Scientist: The target is a DUF3077 domain-containing protein from Pseudomonas.

Target sequence: MIKPSPNPPAPESEENTGTPHRPCPIFTIRPDVDSETLLVHAYETLASANVMATELSSILTGPTCNLTLGIQQMIVLAQLSVNRVLDQLDSPQ

Starting antibody Fv, numbered sequentially along each chain: VH: QVQLVQSGAEVKKPGASVKVSCKASGYTFTSYLIHWVRQAPGQGLEWVGWINAGTGFTFYAQKFRGRVTMTRDTSISTAYMELSRLRSDDTAVYYCARSPSPFARTYFLYWGRGTLVTVSS VL: QAVLTQPPSVSGAPGQRVTISCTGSSSDIGGDELVHWYQQLPGTAPKLLIYGSRLRASGVPDRFSGSKSGTSASLAITGLQAEDEADYYCQSFDKSTQTWVFGGGTQLTVL

A model of the two together, with the target as the first chain:
Amino acid sequence: MIKPSPNPPAPESEENTGTPHRPCPIFTIRPDVDSETLLVHAYETLASANVMATELSSILTGPTCNLTLGIQQMIVLAQLSVNRVLDQLDSPQ
Amino acid sequence: QVQLVQSGAEVKKPGASVKVSCKASGYTFTSYLIHWVRQAPGQGLEWVGWINAGTGFTFYAQKFRGRVTMTRDTSISTAYMELSRLRSDDTAVYYCARSPSPFARTYFLYWGRGTLVTVSS
Amino acid sequence: QAVLTQPPSVSGAPGQRVTISCTGSSSDIGGDELVHWYQQLPGTAPKLLIYGSRLRASGVPDRFSGSKSGTSASLAITGLQAEDEADYYCQSFDKSTQTWVFGGGTQLTVL
């Protein structure tokens, strides 16, 4: 089968260097970034995960596809909460 | 520096096919989607679809399903869009585009210069 | 036609403020999807101005700003300059079709 395996193709190269896995980019965000900026980036991260879930669900079948679609629903629910807070920040008391 | 270099202009007759290329450099090609967006003369932007450069999987706008095929060659970091059964209203500039990072995939920062495809008898 | 609705043209004098609207539906902007804005100079590819409805891309002057409310978004340009003369496009995501959607574009003329 010439399709890529379920395993990511990159691990062999990175493992050969002996270098630890790269840190999660979310945890490199500067501590002085304001709440609105953080929430927009969180929303965009969730939206990007939604796209990845769509891609994954299109190559899966049966129970694993249903699980992926369920994960996608949870992403959408989180996006609603983030957007609610963003709306609250745009309407200061 | 991220670059997307597209193939040159094409002139085609109705009913023919066209294949536009987009050569990527300056980043890990297989880690990103490549999007295709077209713009007819004097008209707005229209999203055509995407290809995952790593997996080869594709997703097309409904308007183009059955006529568009997106492929890639990872050995030369190049994505392709082929459009078949061309009509005069397929005359447009075809852009390839990429999002700025793995965590910001809903918008486009990097664009090719576009490939004009003209369909005329 | 275009999924998102923009006025076909707007105009303003140098130094003035203009706004460009972008109206969608419950499946895109009204479904809490963010809105992005692009500037397109004649003969060039689009250039990102605003992402996440309100954040400026790198190198974009602070006289460009974005906002979103309900099914509508707005790009505001203050201190209008001759080089702002261009076409402007809004873009969002349509969750019902899982697709990227654009506005029809707005031609800004600086008088």

Colleague: The structures, and every verdict on whether a change helps, harms or maintains binding, are computed rather than measured.

Scientist: The first step combines heavy-chain F57N in CDR-H2 with light-chain K95P in CDR-L3. What do the old residues touch, and what happens?

Colleague: The starting design cannot be placed reliably on the target, so their contacts are unknown. The pair is predicted to be strongly beneficial and becomes the running best. Heavy-chain N57 hydrogen-bonds to and rests against target E55, while light-chain P95 grazes target N50. An amide can donate a hydrogen bond to glutamate, which phenylalanine cannot, and proline may stiffen its loop, but neither substitution can be credited alone.

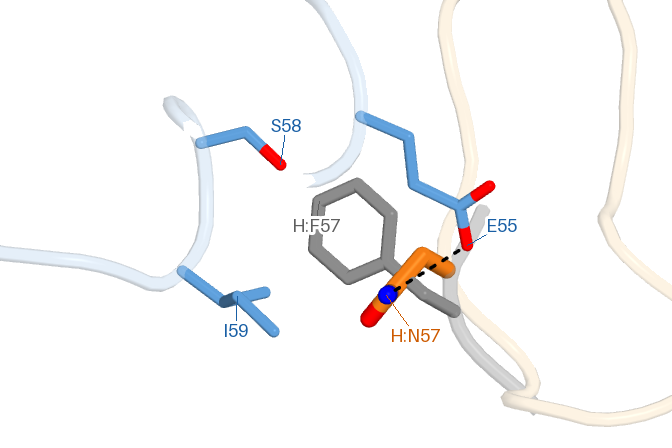
Heavy-chain F57N, with the old side chain in gray, the new one in orange, and target E55, S58 and I59 in blue. Dashes in these pictures mark polar contacts in a single prediction; the text counts only contacts that most of the models share.

Scientist: What about light-chain G52F together with light-chain Q98L?

Colleague: Light-chain G52 just brushes target V40, while light-chain Q98 hydrogen-bonds to target N50 and T54 and lies against the latter. This step is predicted to be strongly deleterious, so it is dropped. No dependable binding arrangement remains to inspect. Phenylalanine may be too bulky for the glycine's place, or leucine may forfeit useful hydrogen bonds, or both.

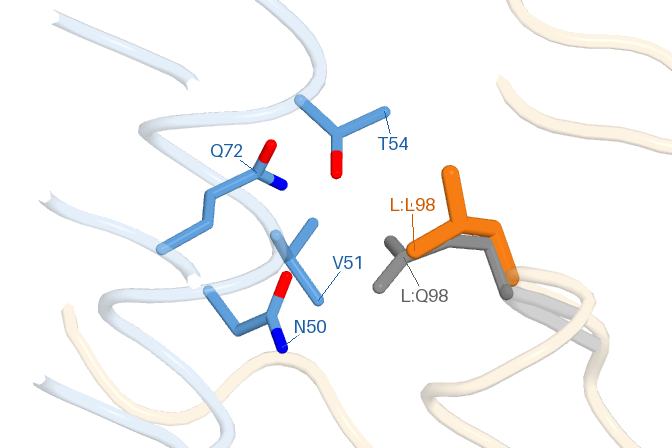
Light-chain Q98L with target N50, V51, T54 and Q72.

Scientist: How does light-chain D32I, in CDR-L1, fare?

Colleague: The aspartate makes a backbone hydrogen bond to target N83, and its negative charge sits near target D87. Isoleucine is predicted to be beneficial and joins the running best. It keeps the backbone bond, so relief of charge repulsion is a likely reason. Contacts also shift in CDR-H2, where heavy-chain T55 and N57 lose their hydrogen bonds to target E55, and N57 reaches target S58 and I59.

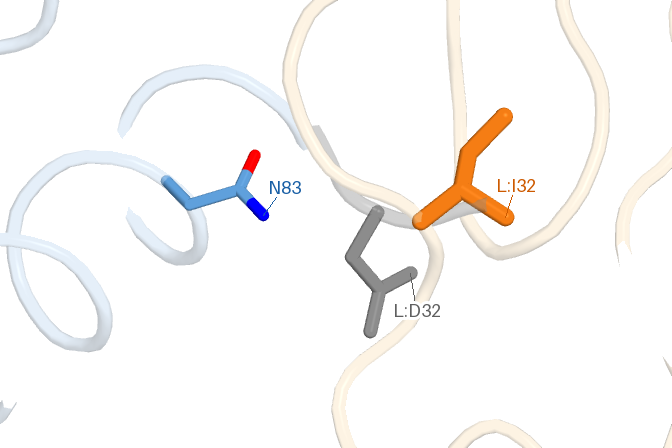
Light-chain D32I beside target N83.

Scientist: And light-chain S53N, in CDR-L2?

Colleague: The serine has no consistent contact with the target. The prediction is beneficial, and asparagine is carried forward. It only skims target D90, which hardly explains the gain. Elsewhere, heavy-chain N52 and T55 regain target E55 and heavy-chain W50 meets target V51, while heavy-chain N57 leaves target S58 and I59, so the effect may be indirect.

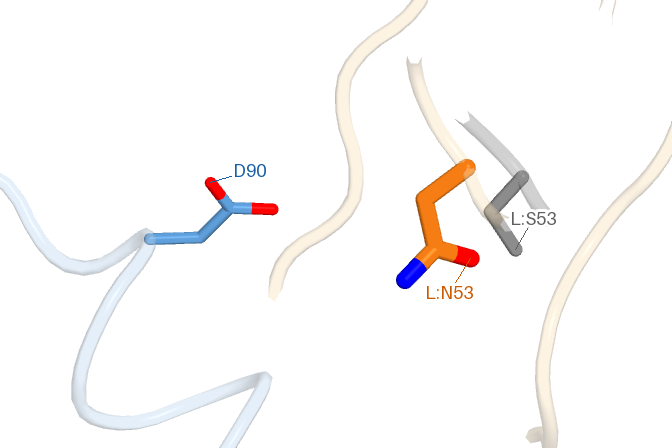
Light-chain S53N near target D90.

Scientist: Suppose light-chain position 32 changes again, with I32N.

Colleague: The isoleucine holds target N83 through its backbone. Asparagine is predicted to be deleterious, so isoleucine stays. The new residue makes backbone bonds to target Y43 and N83, but light-chain E33 and K68 lose contacts with that same N83. Since both aspartate and asparagine fare worse than isoleucine, charge is probably only part of the story, and a hydrophobic side chain may position this loop better.

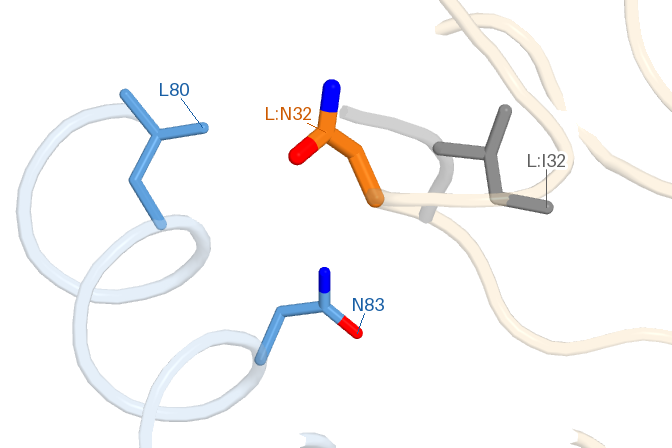
Light-chain I32N with target L80 and N83.

Scientist: What does adding a hydroxyl do, in light-chain F93Y?

Colleague: This CDR-L3 phenylalanine lies against target A47 and V51. The substitution is predicted to be deleterious and is not kept. Tyrosine still touches target A47 and gains a hydrogen bond to target N50, but loses V51. The polar contact probably fails to repay a poorer fit on this small hydrophobic patch.

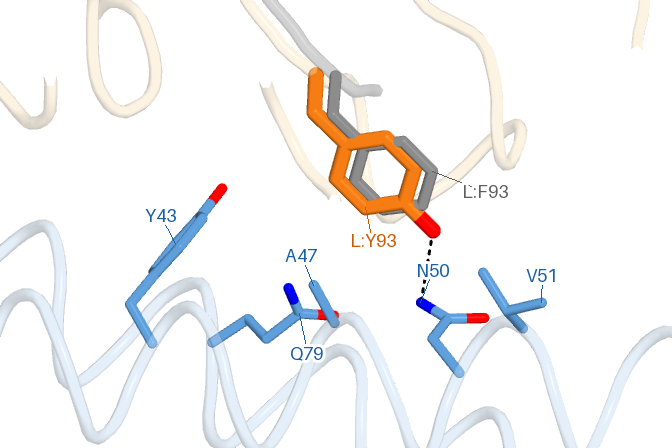
Light-chain F93Y among target Y43, A47, N50, V51 and Q79.

Scientist: The next step pairs heavy-chain R105F, in CDR-H3, with light-chain P95L.

Colleague: Heavy-chain R105 has a backbone bond to target E44 and leans on target S48 and V51. Light-chain P95 by now has a backbone bond to target N50 and sits against target V76 and Q79. Together the substitutions are predicted to be neutral, leaving the running best unchanged. Phenylalanine keeps the arginine's contacts and adds target A47. Leucine keeps the proline's packing and adds target L80, but gives up the backbone bond. Gains and losses may cancel.

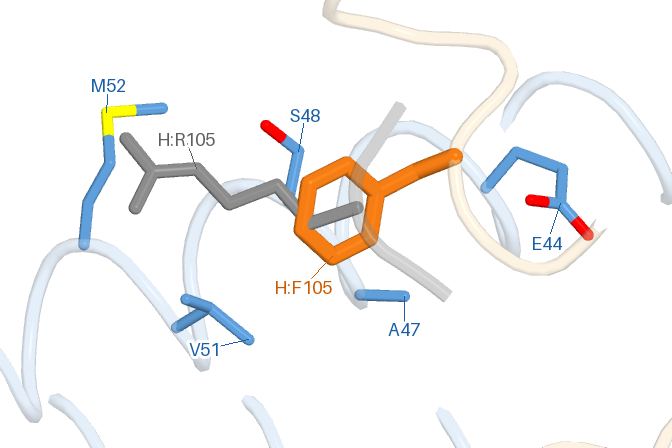
Heavy-chain R105F with target E44, A47, S48, V51 and M52.

Scientist: What happens with heavy-chain F103Q plus light-chain F93T?

Colleague: Heavy-chain F103 lightly touches target E44, T45 and S48, and light-chain F93 covers target A47 and V51. A deleterious effect is predicted, and both phenylalanines stay. Glutamine only grazes target S48, and threonine only target Y43. Heavy-chain R105 and light-chain W100 also lose target V51, although heavy-chain L33 picks it up. Disturbing that patch is a plausible cause, as with tyrosine, but this pair does not isolate it.

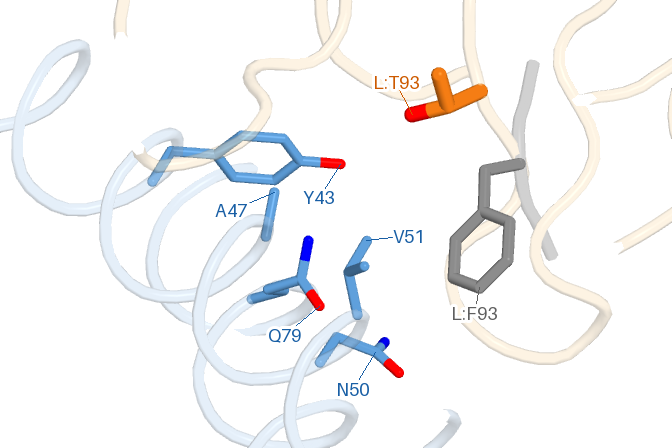
Light-chain F93T with target Y43, A47, N50, V51 and Q79.

Scientist: How about heavy-chain W50L, in CDR-H2?

Colleague: The tryptophan rests on target V51 and E55. Leucine is predicted to be neutral and is not adopted. It makes no lasting contact with the target, which suggests that the large ring contributes little despite being at the interface.

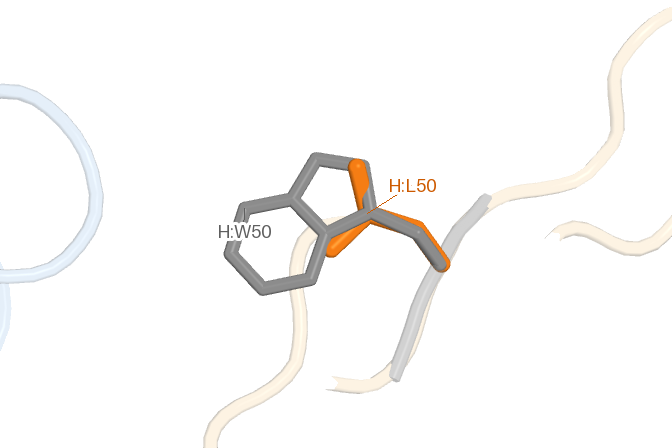
Heavy-chain W50L, with the old binder laid onto the new pose and no target residue near enough to draw.

Scientist: And removing a hydroxyl, with heavy-chain Y107F?

Colleague: This CDR-H3 tyrosine presses against target E44. The prediction is neutral, so the running best keeps tyrosine. Phenylalanine makes the same contact, implying that the ring supplies it and the hydroxyl is dispensable.

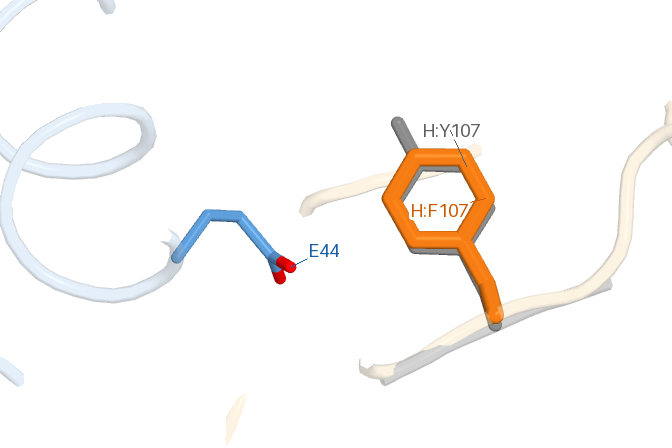
Heavy-chain Y107F beside target E44.

Scientist: What does heavy-chain F103H do?

Colleague: The phenylalanine has only glancing contacts with target E44, T45 and S48. Histidine is predicted to be neutral and is left out. It forms a backbone hydrogen bond to target S48, a kind of contact that need not depend on a particular side chain.

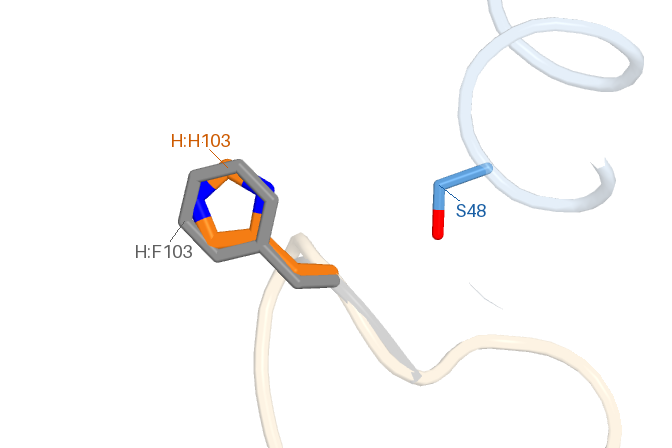
Heavy-chain F103H beside target S48.

Scientist: Back in CDR-L3, what about light-chain Q98T?

Colleague: In the running best, the glutamine touches and hydrogen-bonds to target N50. Threonine is predicted to be beneficial, giving a new running best. It fits against target N50 and T54 and hydrogen-bonds to T54, while heavy-chain F103 gains a backbone bond to target S48. A short, branched side chain may combine packing and polar contact with less flexibility to lose. Leucine, tried earlier in a pair, cannot offer that side-chain bond.

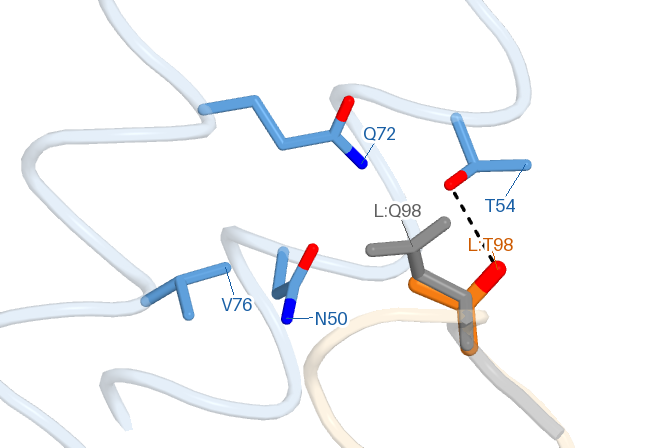
Light-chain Q98T with target N50, T54, Q72 and V76.

Scientist: In the same loop, how do light-chain F93E and P95S do together?

Colleague: The phenylalanine covers target A47 and V51, and the proline meets target V76 and Q79, with a backbone bond to target N50. The combination is predicted to be deleterious and is set aside. Glutamate merely brushes target Y43 and Q79, and serine retains only the backbone bond. Both polar replacements give up packing, which probably explains the decline, though their shares are unknown.

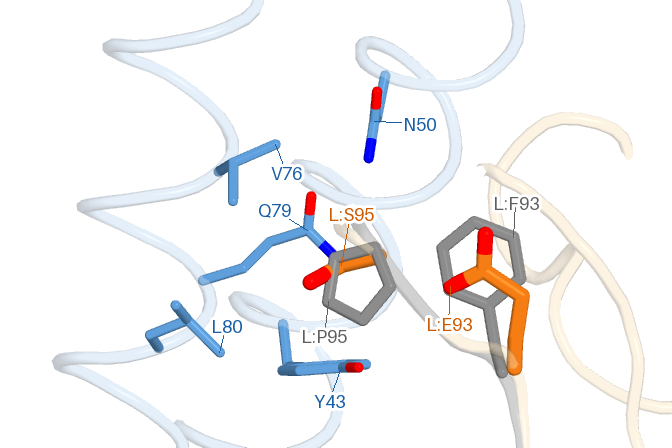
Light-chain P95S and F93E, with the old binder laid onto the new pose, near target Y43, N50, V76, Q79 and L80.

Scientist: What comes of heavy-chain R105P with light-chain E33M?

Colleague: The arginine now lies along target S48, V51 and M52, with its backbone bond to target E44. The glutamate hydrogen-bonds to target Y43 and sits against both that residue and target N83. This step is predicted to be neutral, and neither substitution is kept. Proline contacts target E44, A47 and S48, and methionine spreads over target Y43, Q79, L80 and N83. Each loses its predecessor's hydrogen bond, so the new packing may simply compensate.

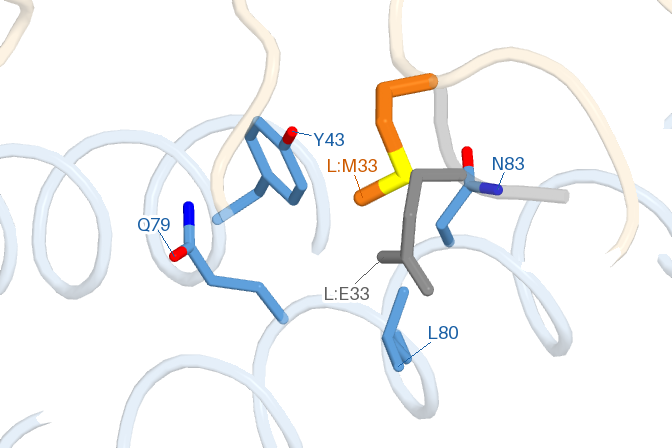
Light-chain E33M with target Y43, Q79, L80 and N83.

Scientist: And heavy-chain R105P alone?

Colleague: The arginine starts from the same contacts with target E44, S48, V51 and M52. Again the prediction is neutral, and arginine remains. Proline settles against target E44, A47 and S48 without the backbone bond, and heavy-chain F103 loses its bond to target S48. The position seems to need no positive charge, and the previous result is unlikely to hide large opposing effects.

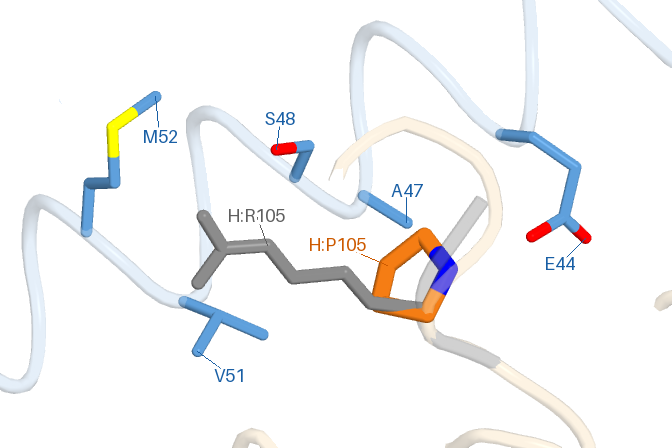
Heavy-chain R105P with target E44, A47, S48, V51 and M52.

Scientist: How does heavy-chain F103Y compare?

Colleague: The phenylalanine bonds to target S48 through its backbone. Tyrosine is predicted to be neutral, so the running best stands. It keeps that bond and, like histidine, suggests that the choice of ring matters little here.

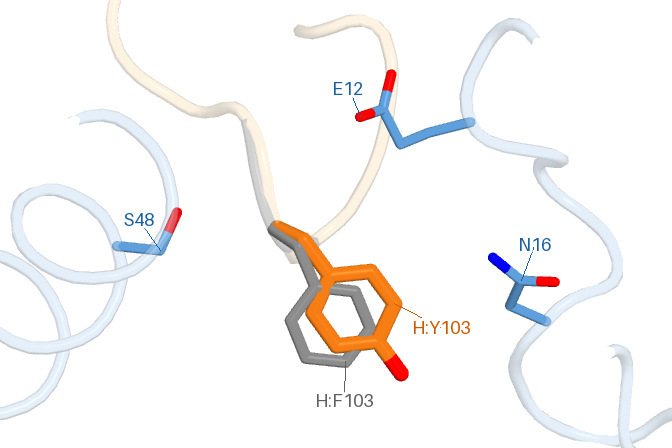
Heavy-chain F103Y, with the old binder laid onto the new pose, near target E12, N16 and S48.

Scientist: Which design is best overall?

Colleague: The one carrying heavy-chain F57N and light-chain D32I, S53N, K95P and Q98T. Together these are predicted to be strongly beneficial relative to the start, and the interface is modelled with confidence.

Its sequence is: VH: QVQLVQSGAEVKKPGASVKVSCKASGYTFTSYLIHWVRQAPGQGLEWVGWINAGTGNTFYAQKFRGRVTMTRDTSISTAYMELSRLRSDDTAVYYCARSPSPFARTYFLYWGRGTLVTVSS VL: QAVLTQPPSVSGAPGQRVTISCTGSSSDIGGIELVHWYQQLPGTAPKLLIYGNRLRASGVPDRFSGSKSGTSASLAITGLQAEDEADYYCQSFDPSTTTWVFGGGTQLTVL

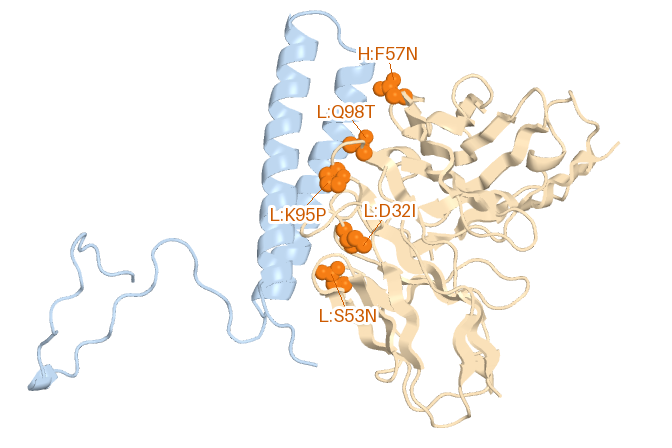
The whole final complex, with the target in pale blue, the binder in pale orange and side chains that differ from the start as orange spheres.

Scientist: What does this target want from a binder?

Colleague: The predictions favor close packing by CDR-L3 on the target's helices. That means phenylalanine at light-chain 93 over target A47 and V51, and a compact hydrogen-bonding threonine at light-chain 98 by target N50 and T54. Light-chain 95 probably suits a nonpolar residue such as proline against target V76 and Q79, though it only changes in pairs. They also favor hydrophobic isoleucine at light-chain 32 and, for unclear reasons, asparagine at light-chain 53.

In the model, polar heavy-chain N52, T55 and N57 surround target E55, and CDR-H3 holds target E44 and S48 largely through backbone bonds. Light-chain R54 forms salt bridges with target D34 and E36, and light-chain K68 with target D87, though no step varies either. Heavy-chain 50, 103, 105 and 107 accept the single substitutions tried without predicted gain.

The predictions argue against aspartate or asparagine at light-chain 32, polar replacements at light-chain 93, even tyrosine, and combining light-chain G52F with Q98L.